The target is a prevent-host-death protein from Cetobacterium, or possibly one domain of it. The site lies mostly on β-strands, where a few isoleucines sit among many charged side chains.

Target sequence: MAINKISMKDYNRFIENILNELEIGKRVNLLTFKRDRKVSIIKISNEKFAVEEDGFKQKKFDDLNRHQVVKLMDKLRDIEFPRSNMLHINRK

Starting binder, a 126-residue nanobody: EVQLVESGGGLVQPGGSLRLSCAASGRTFSDHAMAWFRQAPGQEREFVAGISRSGSSTLYADSVRGRFTNSRDNSKNTLYLQMNSLRAEDTAVYYCAAGSERSSYFGSDEDEYAYWGQGTLVTVSS

A model of the two together, with the target as the first chain:
Amino acid sequence: MAINKISMKDYNRFIENILNELEIGKRVNLLTFKRDRKVSIIKISNEKFAVEEDGFKQKKFDDLNRHQVVKLMDKLRDIEFPRSNMLHINRK
Amino acid sequence: EVQLVESGGGLVQPGGSLRLSCAASGRTFSDHAMAWFRQAPGQEREFVAGISRSGSSTLYADSVRGRFTNSRDNSKNTLYLQMNSLRAEDTAVYYCAAGSERSSYFGSDEDEYAYWGQGTLVTVSS
Repeated sequence: MAINKISMKDYNRFIENILNELEIGKRVNLLTFKRDRKVSIIKISNEKFAVEEDGFKQKKFDDLNRHQVVKLMDKLRDIEFPRSNMLHINRK
Repeated sequence: EVQLVESGGGLVQPGGSLRLSCAASGRTFSDHAMAWFRQAPGQEREFVAGISRSGSSTLYADSVRGRFTNSRDNSKNTLYLQMNSLRAEDTAVYYCAAGSERSSYFGSDEDEYAYWGQGTLVTVSS
């Protein structure tokens, strides 16, 4: 059964799991409780990802390796999810 | 914004080949990940192939892997689908689709694609 919610305690572990499991061309969305802010990870190739920010800010980050995604998602946690206790997870 | 027009459809015998083209309008073609979908009469529209914005990565439906090649030429604003070893079950209207400027998605979920062509008919028959 695919995980559709996470506690913010699990955020970093979840990001690592997604980077291990996400298939090329596919996307995972992390959404706030009200679903009014979203950050997404897309796997482009075996070595490259994109991240899409659609919340307080609207930005696109391309051509990221795994390390860059981890660092960026940690930063985006503070920007887009500063008061979140949990996130909804949606896979495409 | 992008407008898409497919071409290259036609009648072909089983085992034959056909190359579809999708011409895109505008200077922003390279900002869009792209995909091909197809729809046979009475069937749901199904994913055929996706391609990243640069063309460096591709994804294929299992039913076409090894037979079809999805490629793009960003200098000509054109997406291509080379279809080899065609089978009767490949008979369908083929649609070109493009993602929004903000998305790098090129997977199988048709709801992720913002722009669509009108389609080109491919008939594989003896």

All structures and outcomes here come from computation, not from measurement. Residues are numbered sequentially along each chain, without an antibody numbering scheme. Every mutation is in the binder, and each variant is compared with the parent sequence, the best design up to that point. The starting nanobody has no reliably predicted position on the target.

## Variant 1: p.Arg53Lys and p.Ser56Asp

According to the structural model, combining p.Arg53Lys and p.Ser56Asp in CDR2 increases binding to the target. The nanobody now takes up a defined position, but the new residues do not explain the gain: Lys53 lies near the like charge of target Lys60, and Asp56 makes no lasting contact. Neither can be credited alone, and both are carried forward.

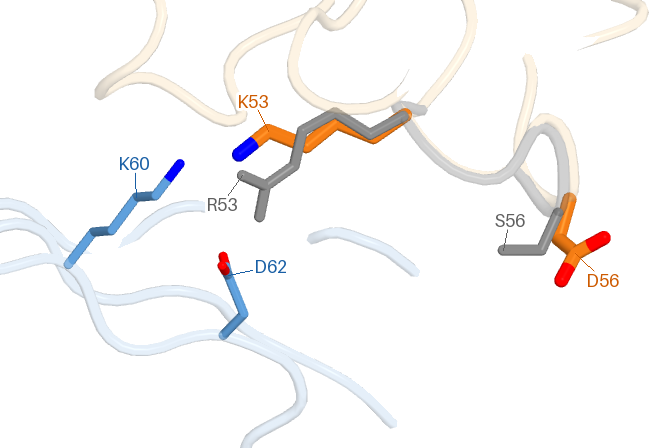
The p.Arg53Lys and p.Ser56Asp mutations, with old side chains in gray, new ones in orange and target Lys60 and Asp62 in blue. Here and below, any dashes link polar atoms that lie close in one sampled model; the description keeps to bonds found in a majority of the models.

## Variant 2: p.Ser57Gly

Carrying p.Ser57Gly in CDR2, the nanobody is predicted to bind more strongly than the parent sequence. Serine forms a hydrogen bond to the backbone of target Ile44, a residue that glycine only grazes. However, binder Asp56 gains a salt bridge with target Lys48, perhaps because the small, flexible glycine lets the loop settle differently. Gly57 is kept.

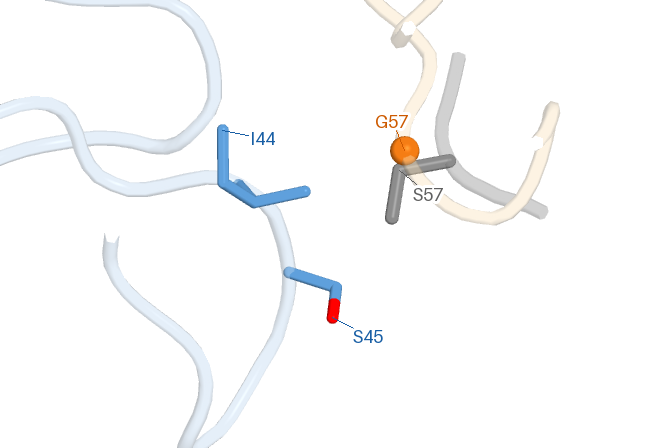
The p.Ser57Gly mutation beside target Ile44 and Ser45.

## Variant 3: p.Phe106Leu

By the model's reckoning, the p.Phe106Leu variant is a far weaker binder than the parent sequence. This CDR3 phenylalanine rests against target Ile24, Gly25 and Ile44, whereas leucine retains only Gly25. Binder Ser104 also trades packing against target Ile42 for a hydrogen bond to target Asp62. Leucine, though hydrophobic, seems too small to span the two isoleucines, and Phe106 stays.

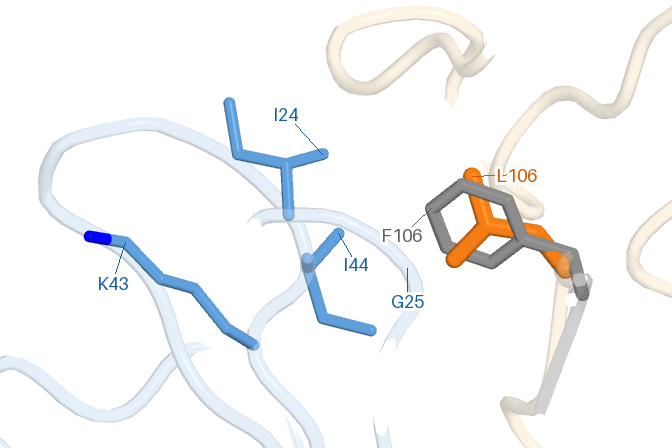
The p.Phe106Leu mutation with target Ile24, Gly25, Lys43 and Ile44.

## Variant 4: p.Ser104Val

In the model, p.Ser104Val in CDR3 greatly decreases binding. Valine keeps serine's contact with target Ile42 and adds Ile44, but loses the backbone hydrogen bond to target Glu52. Two salt bridges also disappear: binder Arg102 to target Asp54, and binder Glu112 to target Lys92. The extra hydrophobic contact apparently cannot repay these polar losses. Ser104 remains.

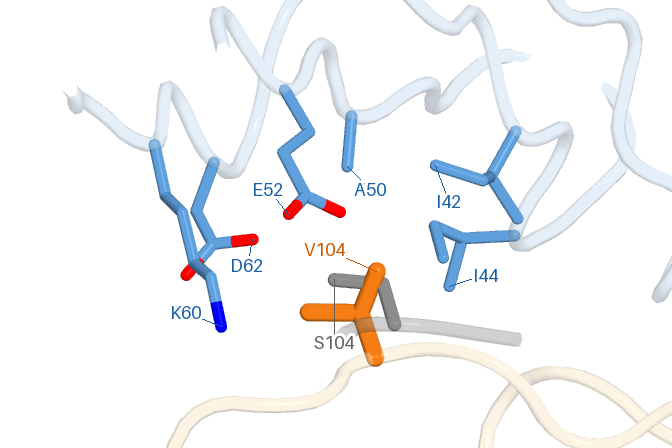
The p.Ser104Val mutation among target Ile42, Ile44, Glu52 and Asp62.

## Variant 5: p.Ser54Asp and p.Asp109Ser

With p.Ser54Asp in CDR2 and p.Asp109Ser in CDR3, the nanobody is expected to bind more strongly. Where binder Ser54 scarcely reaches target Lys48, aspartate forms a salt bridge, despite the like charge of target Asp63 nearby. Ser109 gives up the bridge to target Lys92, but binder Asp111 takes it over. The net gain in charge pairing may explain the result, and both mutations enter the parent sequence.

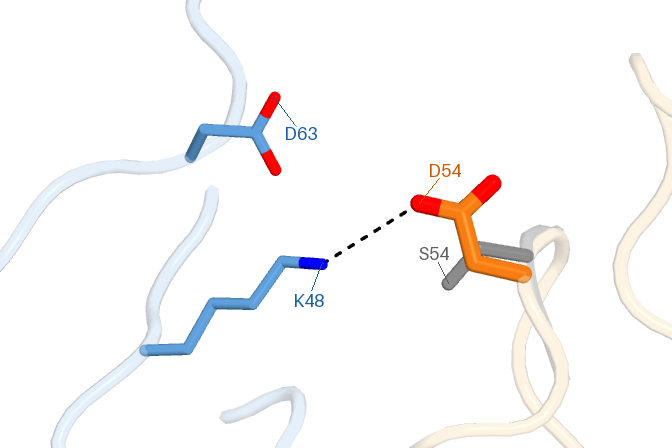
The p.Ser54Asp mutation near target Lys48 and Asp63.

## Variant 6: p.Asp56Gly and p.Arg102Ser

The model rates the variant with p.Asp56Gly and p.Arg102Ser a much weaker binder. In CDR2, glycine loses the packing and salt bridge with target Lys48. In CDR3, serine replaces arginine's packing against target Gln58 with glancing contacts at Glu52 and Lys60. Either loss could matter, and neither mutation is kept.

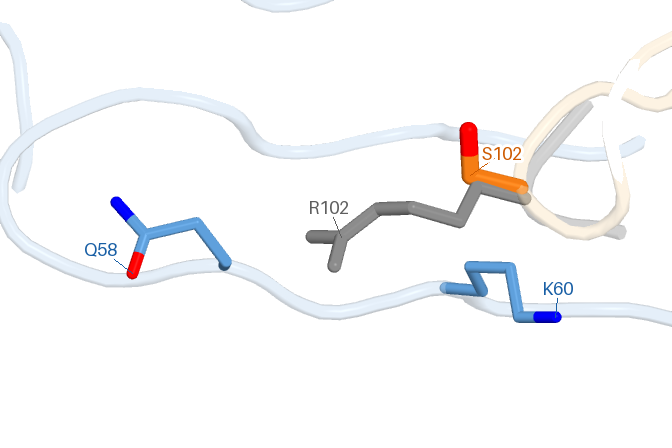
The p.Arg102Ser mutation with target Gln58 and Lys60.

## Variant 7: p.Gly57Arg

According to the structural model, p.Gly57Arg sharply decreases binding. Glycine lies just within reach of target Ile24, Ile44 and Ser45, and with arginine the nanobody can no longer be placed reliably. A long, charged side chain probably fits poorly against this largely nonpolar patch. Gly57 stays.

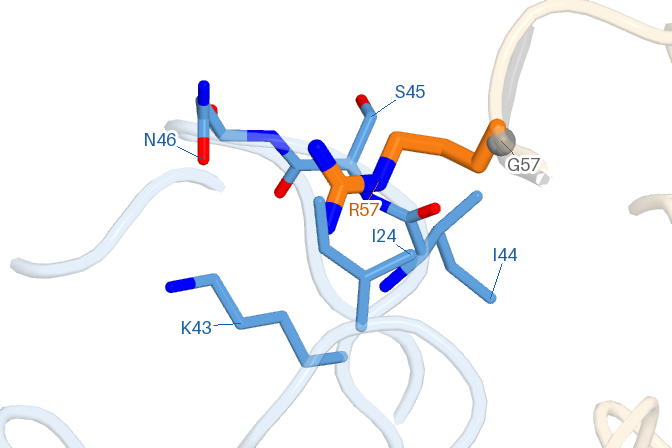
The p.Gly57Arg variant laid onto the parent's pose, near target Ile24, Ile44 and Ser45.

## Variant 8: p.Ser52Ala and p.Tyr105Glu

Carrying p.Ser52Ala in CDR2 and p.Tyr105Glu in CDR3, the nanobody is predicted to bind far more weakly. In the parent, Ser52 brushes target Ile44 and Tyr105 lies against target Lys26, Arg27 and Lys92, while the variant has no dependable pose. Those long basic side chains may favor an aromatic surface over an opposite charge, although the alanine could also contribute. Both mutations are dropped.

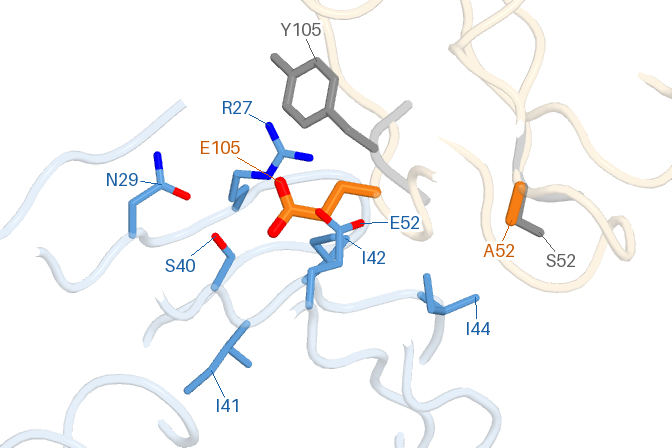
The p.Tyr105Glu and p.Ser52Ala mutations laid onto the parent's pose, with target Arg27, Ile42, Ile44 and Glu52.

## Variant 9: p.Lys53Tyr and p.Ser109Gln

By the model's reckoning, the variant with p.Lys53Tyr and p.Ser109Gln is a much weaker binder. It has no well-defined position on the target. The parent's contacts offer little explanation, since Lys53 sits near the like-charged target Lys60 and Ser109 only skims target Lys92. The parent sequence stands.

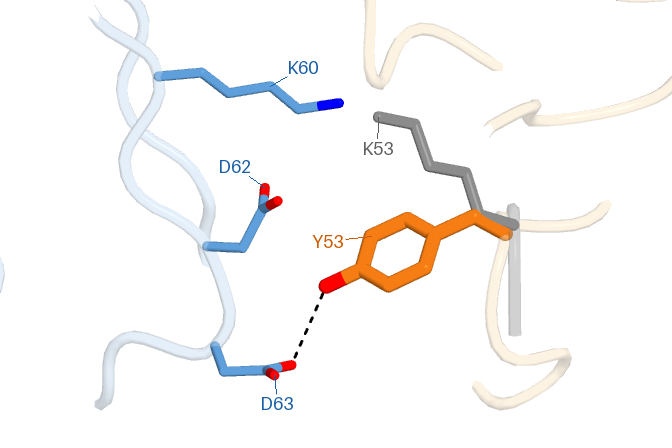
The p.Lys53Tyr mutation with target Lys60, Asp62 and Asp63.

## Variant 10: p.Lys53Gln

In the model, p.Lys53Gln decreases binding. Neutral glutamine removes the positive charge beside target Lys60 and makes only faint contact with Lys60 and Asp62. Relieving repulsion ought to help, so the lysine may supply something else, perhaps attraction to target Asp62. Lys53 is retained.

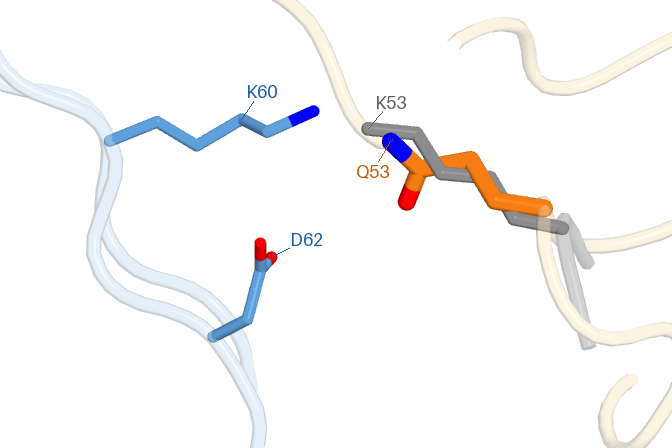
The p.Lys53Gln mutation beside target Lys60 and Asp62.

## Variant 11: p.Glu101Asp and p.Gly107Leu

With p.Glu101Asp and p.Gly107Leu in CDR3, the nanobody is expected to bind far more weakly. Position 101 loses its backbone hydrogen bond to target Lys60. Leu107 leans on target Arg27 but lacks glycine's backbone-to-backbone bond with target Gly25. The nanobody shifts, gaining contacts at target Ser45 and Ile42 while losing hydrogen bonds from binder Ser103 and Ser104 to target Arg27 and Glu52, respectively. This disrupted network is a likely cause, and both mutations are discarded.

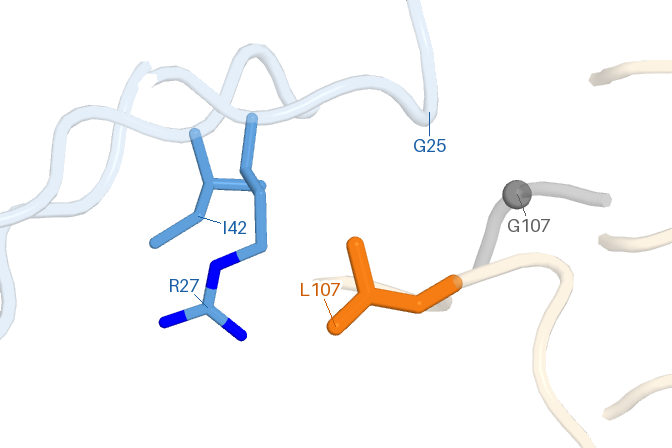
The p.Gly107Leu mutation with target Gly25, Arg27 and Ile42.

## Variant 12: p.Asp56Gly

The model rates the variant with p.Asp56Gly alone a weaker binder than the parent sequence. Aspartate's packing and salt bridge with target Lys48 give way to a marginal contact with target Ser45. The decline is smaller than in variant 6, suggesting that p.Arg102Ser adds a cost of its own there. Asp56 stays.

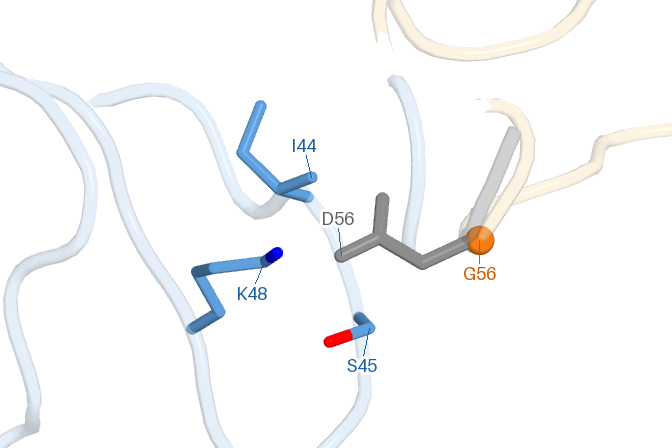
The p.Asp56Gly mutation near target Ile44, Ser45 and Lys48.

## Variant 13: p.Asp56Asn

According to the structural model, p.Asp56Asn greatly decreases binding. Asparagine resembles aspartate in size but is uncharged, and it holds no stable contact with Lys48 or any other target residue. Both replacements at this position point to a need for negative charge, though the contacts do not explain why asparagine fares worse than glycine. The mutation is dropped.

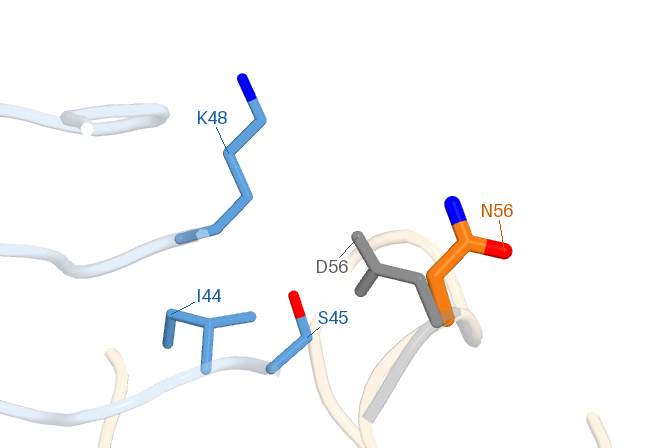
The p.Asp56Asn mutation near target Ile44, Ser45 and Lys48.

## Variant 14: p.Gly57Trp

Carrying p.Gly57Trp, the nanobody is predicted to be a far weaker binder. With a bulky ring where glycine approaches target Ile24, Ile44 and Ser45, no reliable pose emerges. Serine, arginine and tryptophan differ chemically yet all trail glycine, which suggests a constraint of space or backbone shape. Gly57 remains.

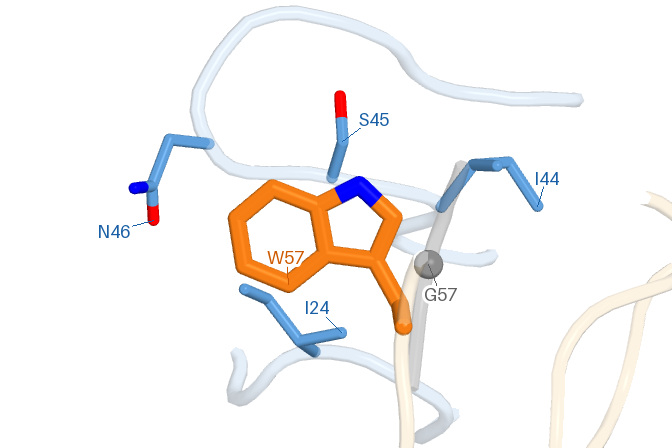
The p.Gly57Trp mutation with target Ile24, Ile44, Ser45 and Asn46.

## Variant 15: p.Thr58Ile and p.Ser104Thr

By the model's reckoning, the variant with p.Thr58Ile and p.Ser104Thr binds much more weakly. Position 58 in CDR2 only grazes target Ile24 with either side chain. Thr104 keeps the backbone bond to target Glu52, adds another hydrogen bond to it and contacts target Ala50, while binder Ser109 settles against target Lys92. These gains do not explain the decline. Threonine, like valine, is β-branched and may suit position 104 poorly, but its effect is not isolated. Neither mutation is kept.

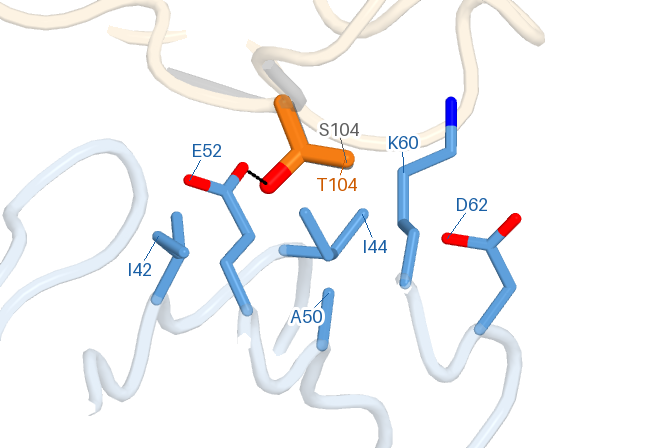
The p.Ser104Thr mutation among target Ile42, Ala50, Glu52 and Asp62.

## Variant 16: p.Glu101Ile and p.Ser108Thr

In the model, combining p.Glu101Ile and p.Ser108Thr in CDR3 increases binding. Isoleucine preserves the backbone hydrogen bond to target Lys60, which therefore needs no acidic side chain. Thr108 lightly touches target Lys26, where serine has no lasting contact. Binder Ser103 also gains a hydrogen bond to target Glu52, so the pair may act by adjusting the loop. Both mutations are kept.

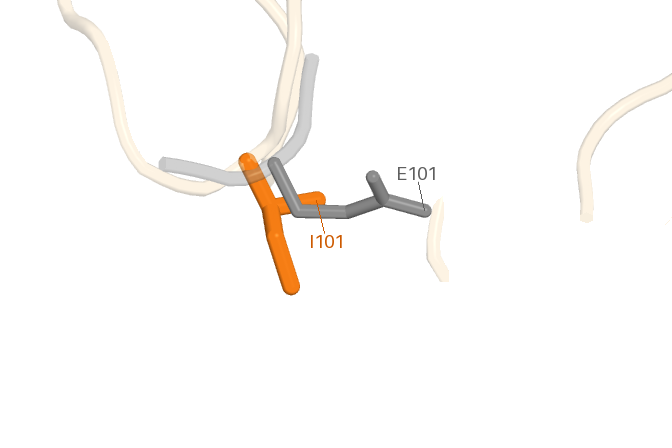
The p.Glu101Ile mutation, with no target residue close enough to be drawn.

## What the target wants from a binder

Variant 16 is the best design overall, with a confidently modelled interface and far better predicted binding than the start. It carries p.Arg53Lys, p.Ser54Asp, p.Ser56Asp, p.Ser57Gly, p.Glu101Ile, p.Ser108Thr and p.Asp109Ser.

Final sequence: EVQLVESGGGLVQPGGSLRLSCAASGRTFSDHAMAWFRQAPGQEREFVAGISKDGDGTLYADSVRGRFTNSRDNSKNTLYLQMNSLRAEDTAVYYCAAGSIRSSYFGTSEDEYAYWGQGTLVTVSS

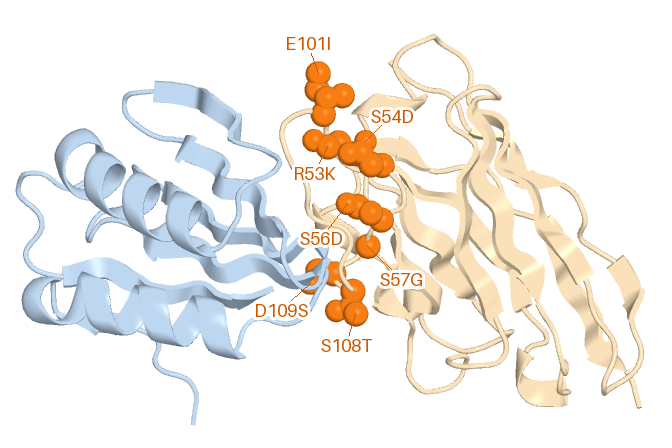
The final complex, with the target in pale blue, the binder in pale orange and side chains that differ from the start as orange spheres.

In CDR2, the predictions favor aspartates at 54 and 56 to pair with target Lys48, and glycine at 57. They also favor lysine at 53, which bridges to target Asp62 in the final model despite the nearby target Lys60.

In CDR3, they favor aromatic rings: Phe106 across target Ile24, Gly25 and Ile44, and probably Tyr105 against target Arg27 and Lys92. Small polar serines at 103 and 104 hydrogen-bond to target Glu52, while the backbones of Ile101 and Gly107 bond to target Lys60 and Gly25. Complementary charges complete the interface, with binder Arg102 meeting target Asp54, binder Asp111 meeting target Lys92, and binder Glu112 meeting target Arg27 and Lys92.

The predictions argue against neutral residues at binder positions 53 and 56, bulk at 57, β-branching at 104 and a smaller side chain at 106. They favor preserving the surrounding hydrogen bonds and salt bridges over adding local packing at their expense.